# A nanobody against an archaeal flagella protein FlaD/E domain-containing protein from Halobacteria

Target sequence: MSAEGEDRDARIEALGDRAREERERFDPPSDPDERALSYLREGLWPVLAVYIEARSSGERLSRAEHAALEDALNEWLELYALCYGVGIDSEFSVRETAELFVETHNIRDTAQLLTHVPARR

Starting nanobody, numbered sequentially along the chain: EVQLVESGGGLVQAGGSLRLSCAASGSLFGLGDMRWYRQAPGKQRELVASITSDGSADYVDSVKGRFTISRDNAENTLYLQMNSLKPEDTAVYYCWDEWASYIFGEYWGQGTQVTVSS

Computed backbone of the complex, before any changes:
Amino acid sequence: MSAEGEDRDARIEALGDRAREERERFDPPSDPDERALSYLREGLWPVLAVYIEARSSGERLSRAEHAALEDALNEWLELYALCYGVGIDSEFSVRETAELFVETHNIRDTAQLLTHVPARR
Amino acid sequence: EVQLVESGGGLVQAGGSLRLSCAASGSLFGLGDMRWYRQAPGKQRELVASITSDGSADYVDSVKGRFTISRDNAENTLYLQMNSLKPEDTAVYYCWDEWASYIFGEYWGQGTQVTVSS
Repeated sequence: MSAEGEDRDARIEALGDRAREERERFDPPSDPDERALSYLREGLWPVLAVYIEARSSGERLSRAEHAALEDALNEWLELYALCYGVGIDSEFSVRETAELFVETHNIRDTAQLLTHVPARR
Repeated sequence: EVQLVESGGGLVQAGGSLRLSCAASGSLFGLGDMRWYRQAPGKQRELVASITSDGSADYVDSVKGRFTISRDNAENTLYLQMNSLKPEDTAVYYCWDEWASYIFGEYWGQGTQVTVSS
């Protein structure tokens, strides 16, 4: 019974682990926009998807799950900024990030608005 | 990676039927609205049918009663059952996903060609 259950905690943990592994191997990209967008689509979005799915189904995230999601979210945003050569100390909440994403209808605009990276023209 | 891949098109005689499929990959399926659009040669892409995340369907007048949109969240697939096909239904058919648009912007696959001969 328990061995067949969906394990959301493992999914969240993997997202954080992937971000930390990517950080350890980080090499400045020749095309910052392409790499940054891939981090948003493959890192930031899956974190937001877990949060949004839980909220839309009425499920409660545990305190540990919520903290792990926020850790993963901020690691992916820091990686996003590093693509442009910018180090940030990212401390955004998953709730506020998800709300901004819903408002902008655009994952790239969300990241830029939160981080101010790259600088607006 | 998120992909929307249309299939099921072909050549049929007027009065015939086809079932189109759109396979969706990634974590987007089931979260938002999905739609079928079509584009005939020399014309603008137009909405054909839409379905909400909870299964409520809507259709343009020209296809009501002939086409049925449906979704299978377990298989991550969107369908369009097209009956009583007419030559004016000839077009390339595209699926669309609300959350894909949020992540990738305007996003269209290759589509699937439907050709209805008289």

All structures and changes in binding described here are a model's predictions, not experimental observations.

## Trial 1: S27->H, L28->F and Y102->N

With S27->H and L28->F in CDR1 and Y102->N in CDR3, the nanobody ranks worse than the starting design, which remains the running best. In that design, S27 only grazes the target's R11, A49 and E53, and L28 rests against the target's W45. Y102 lies against the target's F101 and H105, and its backbone hydrogen bonds to that of the target's I107.

The variant cannot be placed reliably on the target, so its contacts are unknown. Larger CDR1 side chains may fit poorly, or the tyrosine ring may be missed, but the trial cannot separate these effects.

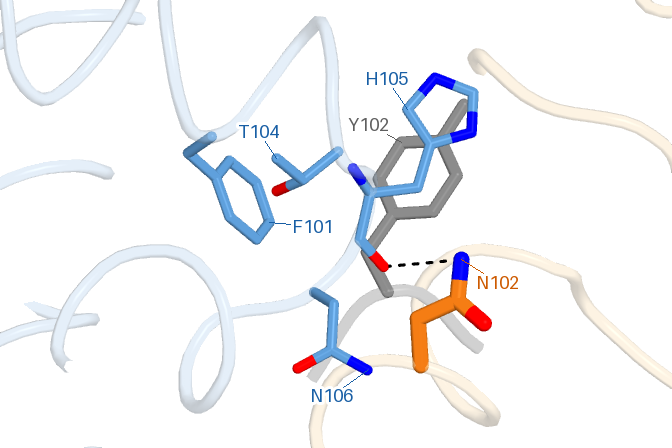
Y102->N near the target's F101, H105 and N106, with the old side chain in gray, the new one in orange and target residues in blue. These views use one predicted model apiece and draw its polar contacts as dashes; some don't hold up in repeat predictions, and the text doesn't count them.

## Trial 2: A100->L and Y102->K

The CDR3 swaps A100->L and Y102->K come out behind in the prediction and are dropped. The binder's A100 has no consistent contact with the target, whereas Y102 meets the target's F101 and H105. The model gives no trustworthy arrangement for the new complex. A flexible, charged lysine is plausibly a poor substitute for a flat ring beside those aromatic residues, although the added bulk at position 100 could also disturb the loop.

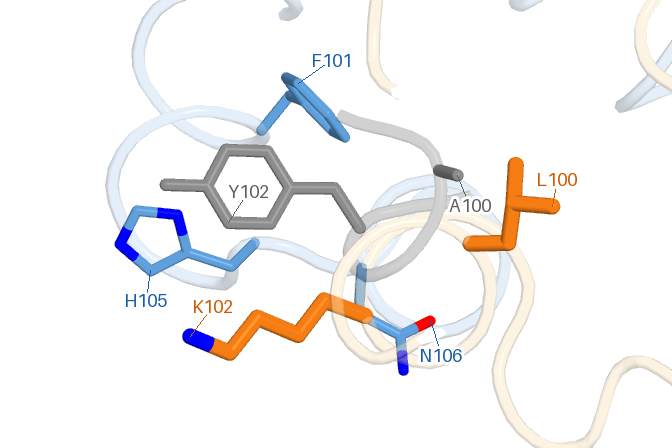
Y102->K and A100->L, shown with the target's F101, H105 and N106.

## Trial 3: Y102->L

On its own, Y102->L is inferior by the score, and tyrosine stays. The variant's position on the target is uncertain, but this time a single swap is responsible. Leucine is hydrophobic, yet it lacks the broad face that tyrosine offers the target's F101 and H105. The inference is that nonpolar character alone is not enough here.

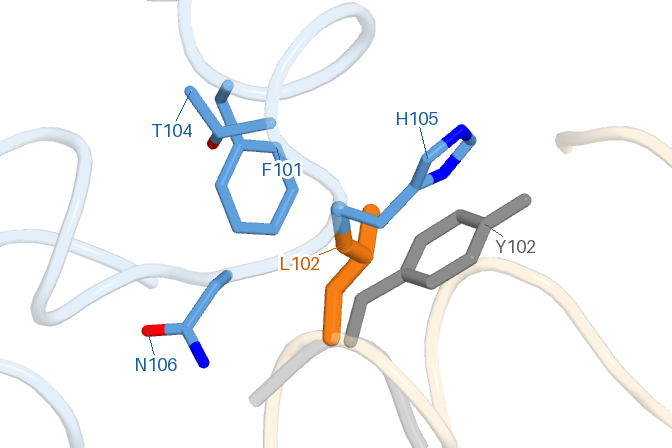
Y102->L beside the target's F101, T104, H105 and N106.

## Trial 4: I103->S

The CDR3 swap I103->S ranks worse and is not kept. The binder's I103 sits against R41 and W45 on a target helix, where it can cover the arginine's hydrocarbon stem and part of the indole ring. With serine, no dependable binding geometry emerges. A small polar side chain probably leaves too much of that surface uncovered.

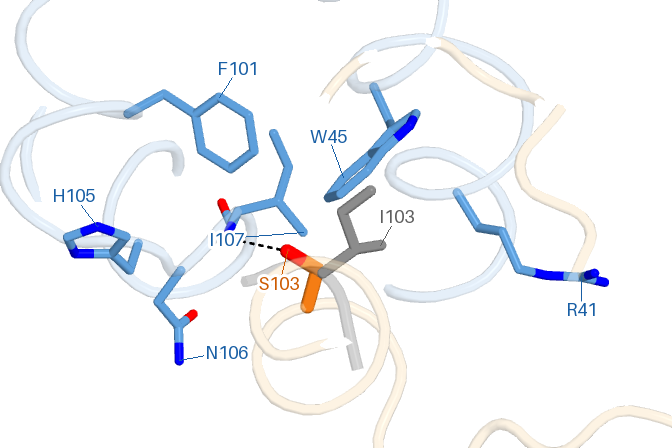
I103->S with the target's R41, W45, F101 and I107.

## Trial 5: L28->A, Y102->V and I103->L

Combining L28->A, Y102->V and I103->L puts the design behind in the prediction, so the starting sequence is still the running best. All the original residues touch the target: L28 at W45, Y102 at F101 and H105, and I103 at R41 and W45. Their replacements remain nonpolar, but alanine shortens the reach, valine removes the ring, and leucine moves the branch point outward. With the variant's placement unresolved, none can be singled out.

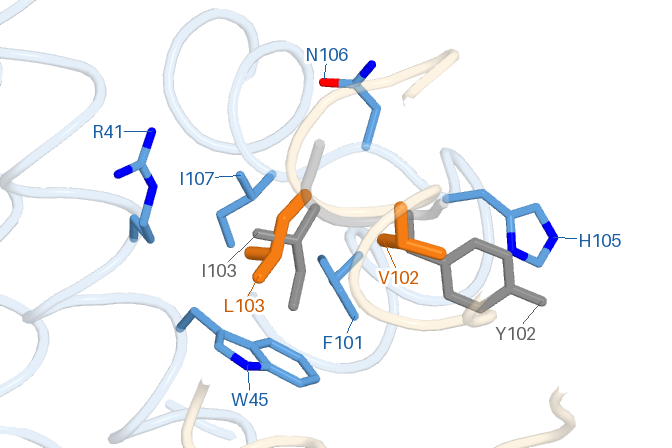
Y102->V and I103->L among the target's R41, W45, F101, H105 and I107.

## Trial 6: I103->V

With I103->V alone, the design ranks far better and becomes the running best. Valine keeps isoleucine's contacts with the target's R41 and W45, and the binder's backbone at this position now forms a hydrogen bond to R41.

Both residues branch at the beta carbon, but valine is one carbon shorter. That trim may let the loop settle close enough for the hydrogen bond while retaining the nonpolar cover that serine lacks. The position seems to reward close fit more than size.

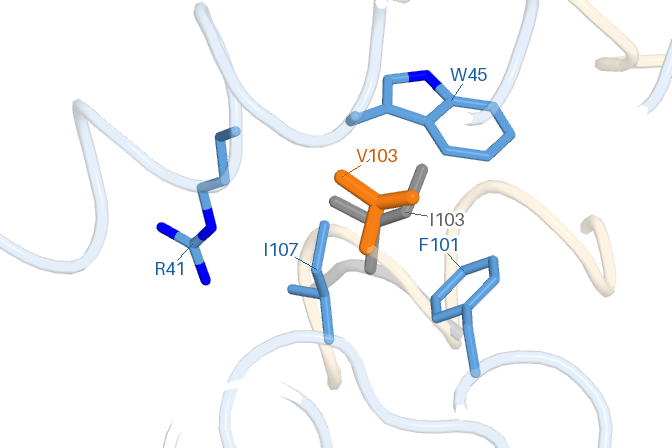
I103->V beside the target's R41, W45, F101 and I107.

## Trial 7: L28->I, D58->N and F104->W

Together, L28->I in CDR1, D58->N in CDR2 and F104->W in CDR3 are superior by the score, and all are carried forward. In the valine-bearing design, the binder's L28 already lies along the target's helical residues W45, A49, I52 and E53, and isoleucine keeps those partners. Position 58 has no lasting target contact before or after losing its charge.

The binder's W104 retains phenylalanine's contact and backbone hydrogen bond with the target's R41, and its larger ring also reaches the target's W45. Elsewhere, the binder's L31, W99 and V103 gain contacts with the target's S56, V102 and F101, respectively. This suggests a snugger interface overall, though no single swap can take the credit.

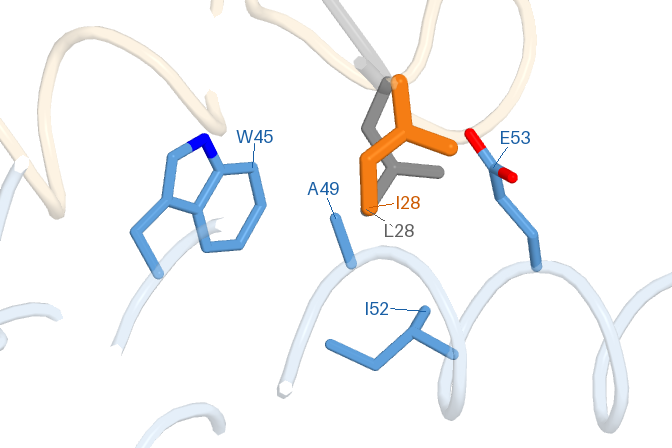
L28->I along the target's W45, A49, I52 and E53.

## Trial 8: Y102->T and W104->E

The pair Y102->T and W104->E ranks far worse and is discarded. It removes the binder's aromatic rings from the target's F101 and H105 on one side and R41 and W45 on the other, and the model no longer settles on a complex. Glutamate could in principle pair with the target's arginine, but any such attraction does not appear to make up for losing both rings.

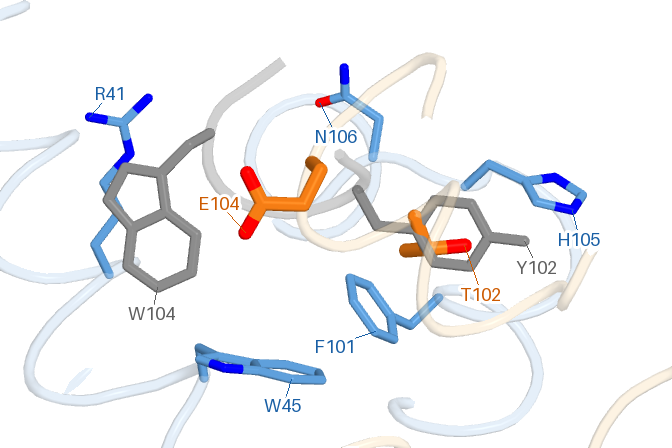
Y102->T and W104->E with the target's R41, W45, F101 and H105.

## Trial 9: L31->Q and V103->Y

L31->Q in CDR1 and V103->Y in CDR3 come out far behind in the prediction, leaving the running best unchanged. The binder's L31 touches the target's E53 and S56, while V103 nestles among the target's R41, W45, F101 and I107. The variant has no reliable placement. Tyrosine may well crowd a space that suits valine, but the polar glutamine could contribute too.

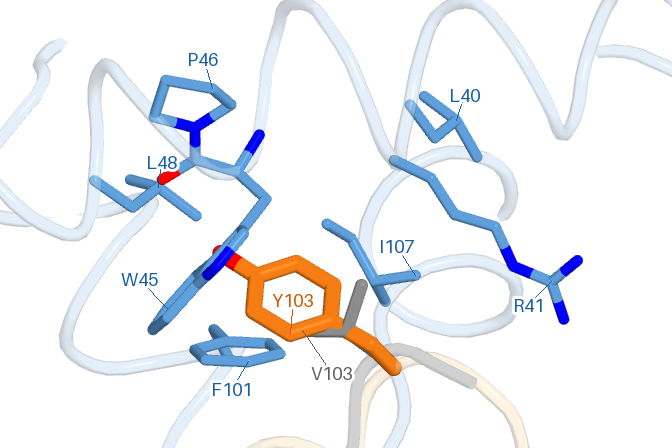
V103->Y, laid onto the earlier design's pose, among the target's L40, R41, W45, L48, F101 and I107.

## Trial 10: G30->S and G32->S

The CDR1 swaps G30->S and G32->S rank better, giving a new running best. Neither position makes a persistent target contact as glycine or as serine, and the binder's V103 loses its contact with the target's F101. The contacts therefore do not explain the gain. Serine allows fewer backbone conformations than glycine, so one possibility is a steadier loop around the binder's I28 and L31.

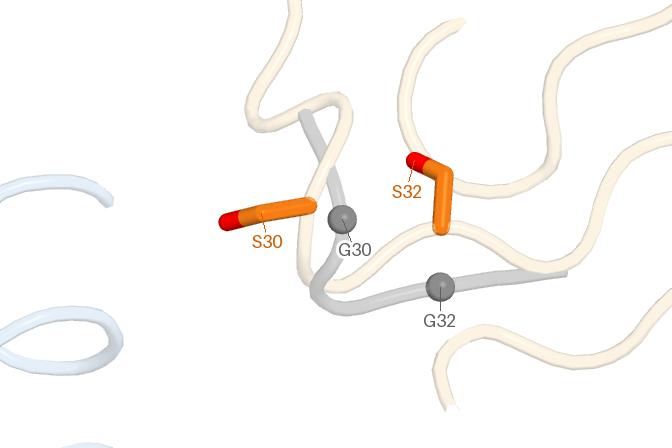
G30->S and G32->S, with no target residue close enough to be drawn.

## Trial 11: W104->Y

W104->Y is about level by the score, and tryptophan is retained. In the running best, the binder's W104 leans on the target's R41 and W45. Tyrosine keeps the R41 contact and shows a backbone hydrogen bond to it, but no longer reaches W45. These differences may offset each other, and either ring seems a suitable partner for the arginine.

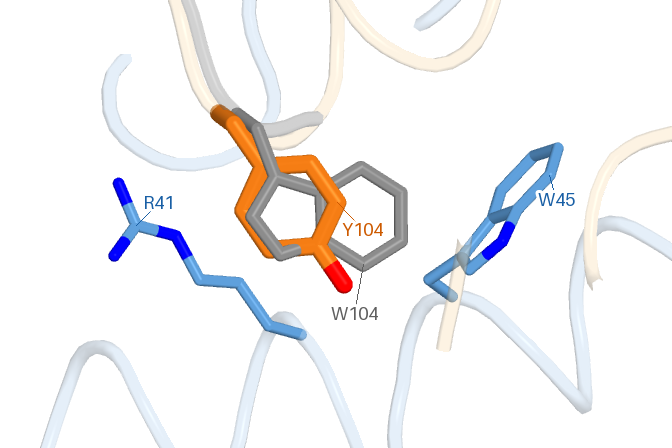
W104->Y beside the target's R41 and W45.

## Trial 12: Y102->N

Made alone, Y102->N ranks far worse and is rejected. Asparagine still touches the target's F101 and H105, and the backbone hydrogen bond to the target's I107 survives. Nearby, the binder's V103 regains contact with the target's F101, while W99 loses the target's V102.

Keeping the same neighbors need not mean interacting with them equally well. A small polar amide covers much less surface than a tyrosine ring, which probably accounts for the drop and is consistent with the result for leucine.

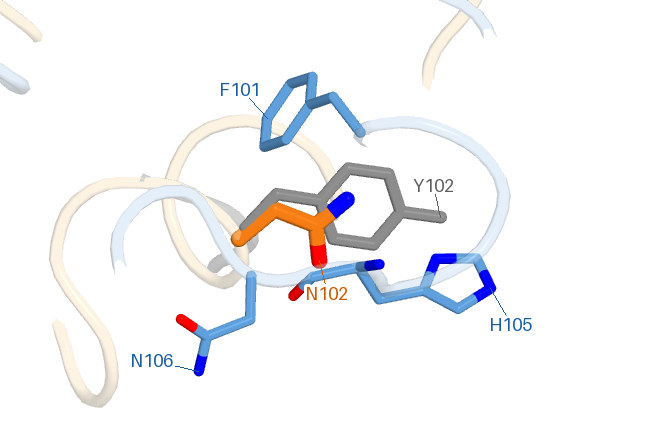
Y102->N beside the target's F101, H105 and N106.

## Trial 13: I28->Q

The swap I28->Q is inferior by the score, so isoleucine stays. Glutamine keeps the target's W45 and A49 but loses I52 and E53. The binder's L31 also parts from the target's S56, and W104 from the target's W45. A flexible, polar side chain seems less able to hold this largely nonpolar helix face, and the effect spreads beyond the swapped position.

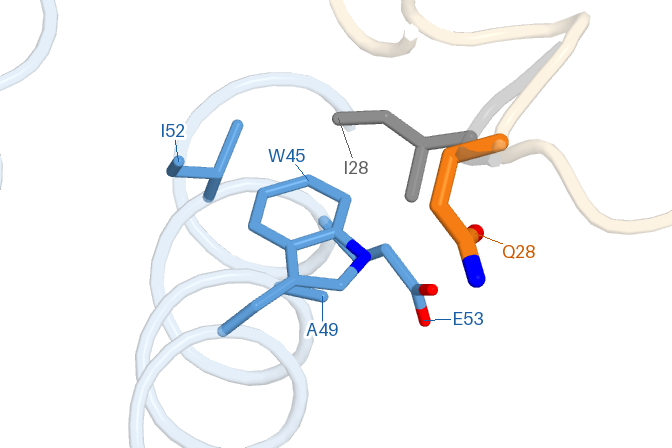
I28->Q against the target's W45, A49, I52 and E53.

## Trial 14: I28->R, W99->Y and Y102->N

With I28->R, W99->Y and Y102->N, the design falls far behind in the prediction and is set aside. The binder's W99, in CDR3, spans the target's W45, I52, F101 and V102, and tyrosine offers a smaller ring for that hydrophobic patch. Arginine brings a charge to the helix face that I28 covers. No credible docking is found, and since Y102->N is very costly by itself, the result says little about the other swaps.

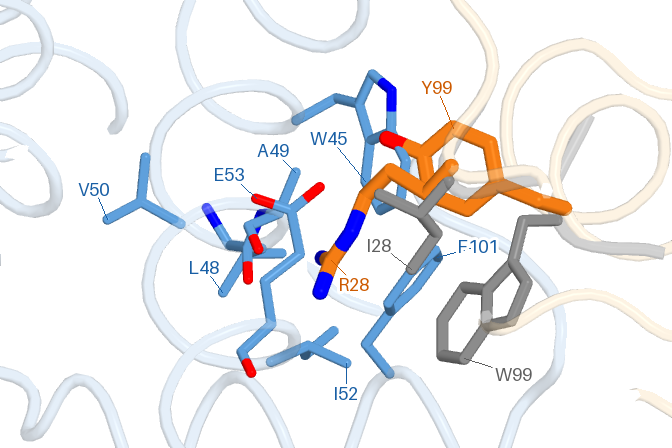
I28->R and W99->Y, laid onto the earlier design's pose, near the target's W45, A49, I52, E53 and F101.

## Trial 15: I28->M and Y102->F

The conservative pair I28->M and Y102->F ranks worse and is not adopted. Methionine touches the same target residues as isoleucine: W45, A49, I52 and E53. Phenylalanine preserves the contacts with the target's F101 and H105 and the backbone bond to its I107. The unchanged contacts leave the loss unexplained. Methionine's flexibility or the missing tyrosine hydroxyl could matter, but neither is isolated.

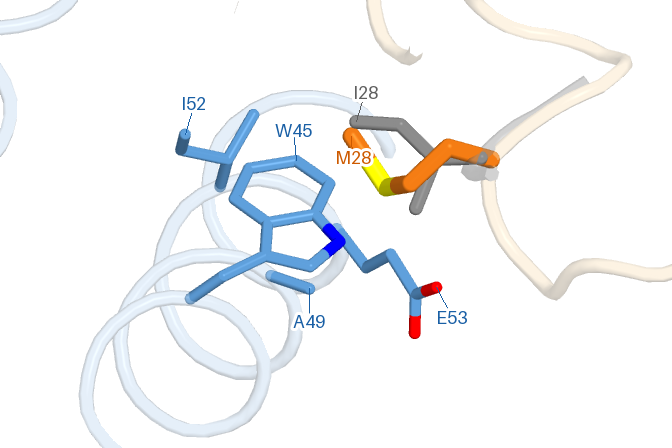
I28->M along the target's W45, A49, I52 and E53.

## Trial 16: A57->T and E98->A

A57->T in CDR2 and E98->A in CDR3 come out roughly even in the prediction, and the running best stands. Neither position engages the target consistently, before or after. The binder's Y102 gains a hydrogen bond to the target's H105, and V103 regains the target's F101, but these additions bring no clear predicted benefit.

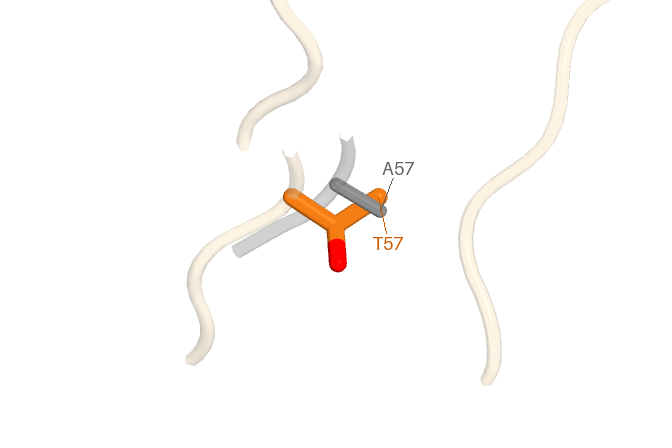
A57->T, with no target residue close enough to be drawn.

## Trial 17: W99->V, Y102->K and W104->Q

The CDR3 combination W99->V, Y102->K and W104->Q is far inferior by the score and is dropped. It strips away the rings facing the target's W45, I52, F101 and V102 (from W99), F101 and H105 (from Y102), and R41 and W45 (from W104). The model cannot locate the variant on the target with any assurance. Smaller or polar replacements probably cannot supply the same surface, although each swap's share is unknown.

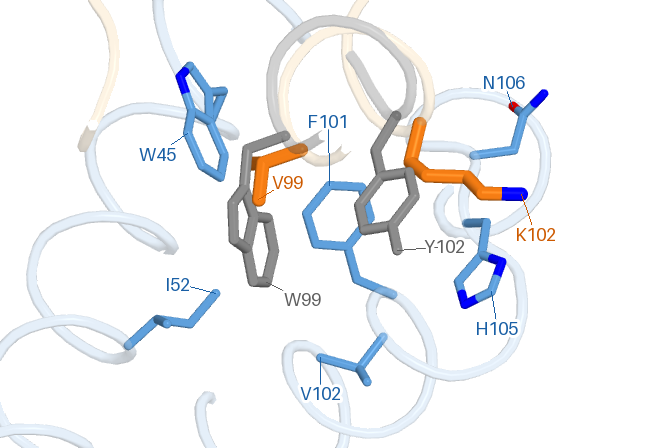
W99->V and Y102->K, laid onto the earlier design's pose, near the target's W45, I52, F101, V102 and H105.

## The final design

The best design overall comes from trial 10 and carries L28->I, G30->S, G32->S, D58->N, I103->V and F104->W. It ranks far better than the start, and its predicted interface is moderately confident.

Final sequence: EVQLVESGGGLVQAGGSLRLSCAASGSIFSLSDMRWYRQAPGKQRELVASITSDGSANYVDSVKGRFTISRDNAENTLYLQMNSLKPEDTAVYYCWDEWASYVWGEYWGQGTQVTVSS

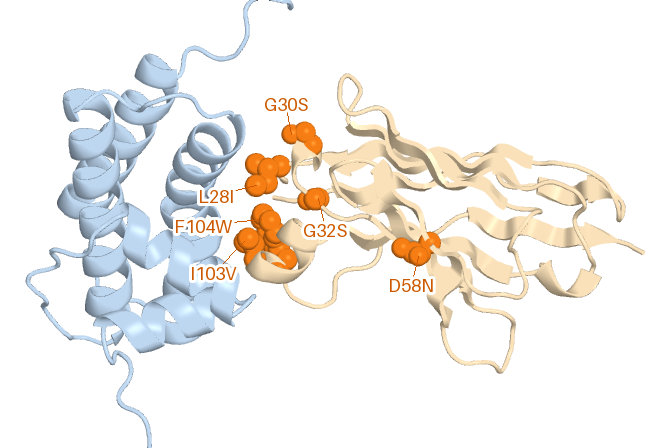
The whole final complex, with the target in pale blue, the binder in pale orange and side chains that differ from the start as orange spheres.

## What this target wants from a binder

The predictions favor close nonpolar and aromatic packing around the target's W45 and F101, supported by backbone hydrogen bonds to its R41 and I107. CDR3 carries most of this interface. The clearest preferences are tyrosine at binder position 102, against the target's F101 and H105, and compact valine at 103, against its R41, W45 and I107. At 104, tryptophan and tyrosine serve about equally beside the target's R41. The binder's W99 bridges the central hydrophobic patch, although it is never swapped alone.

In CDR1, the predictions favor a branched hydrophobic residue such as isoleucine at 28, along the target's helix from W45 to E53. The binder's L31 extends that contact to the target's I52 and S56, and the serines at 30 and 32 help as a pair without steady contacts of their own.

The swaps to avoid, by these predictions, are leucine or asparagine at 102, serine at 103 and glutamine at 28. Bulky residues at 103 and the removal of several CDR3 rings at once also look unfavorable, though that evidence comes only from combined swaps.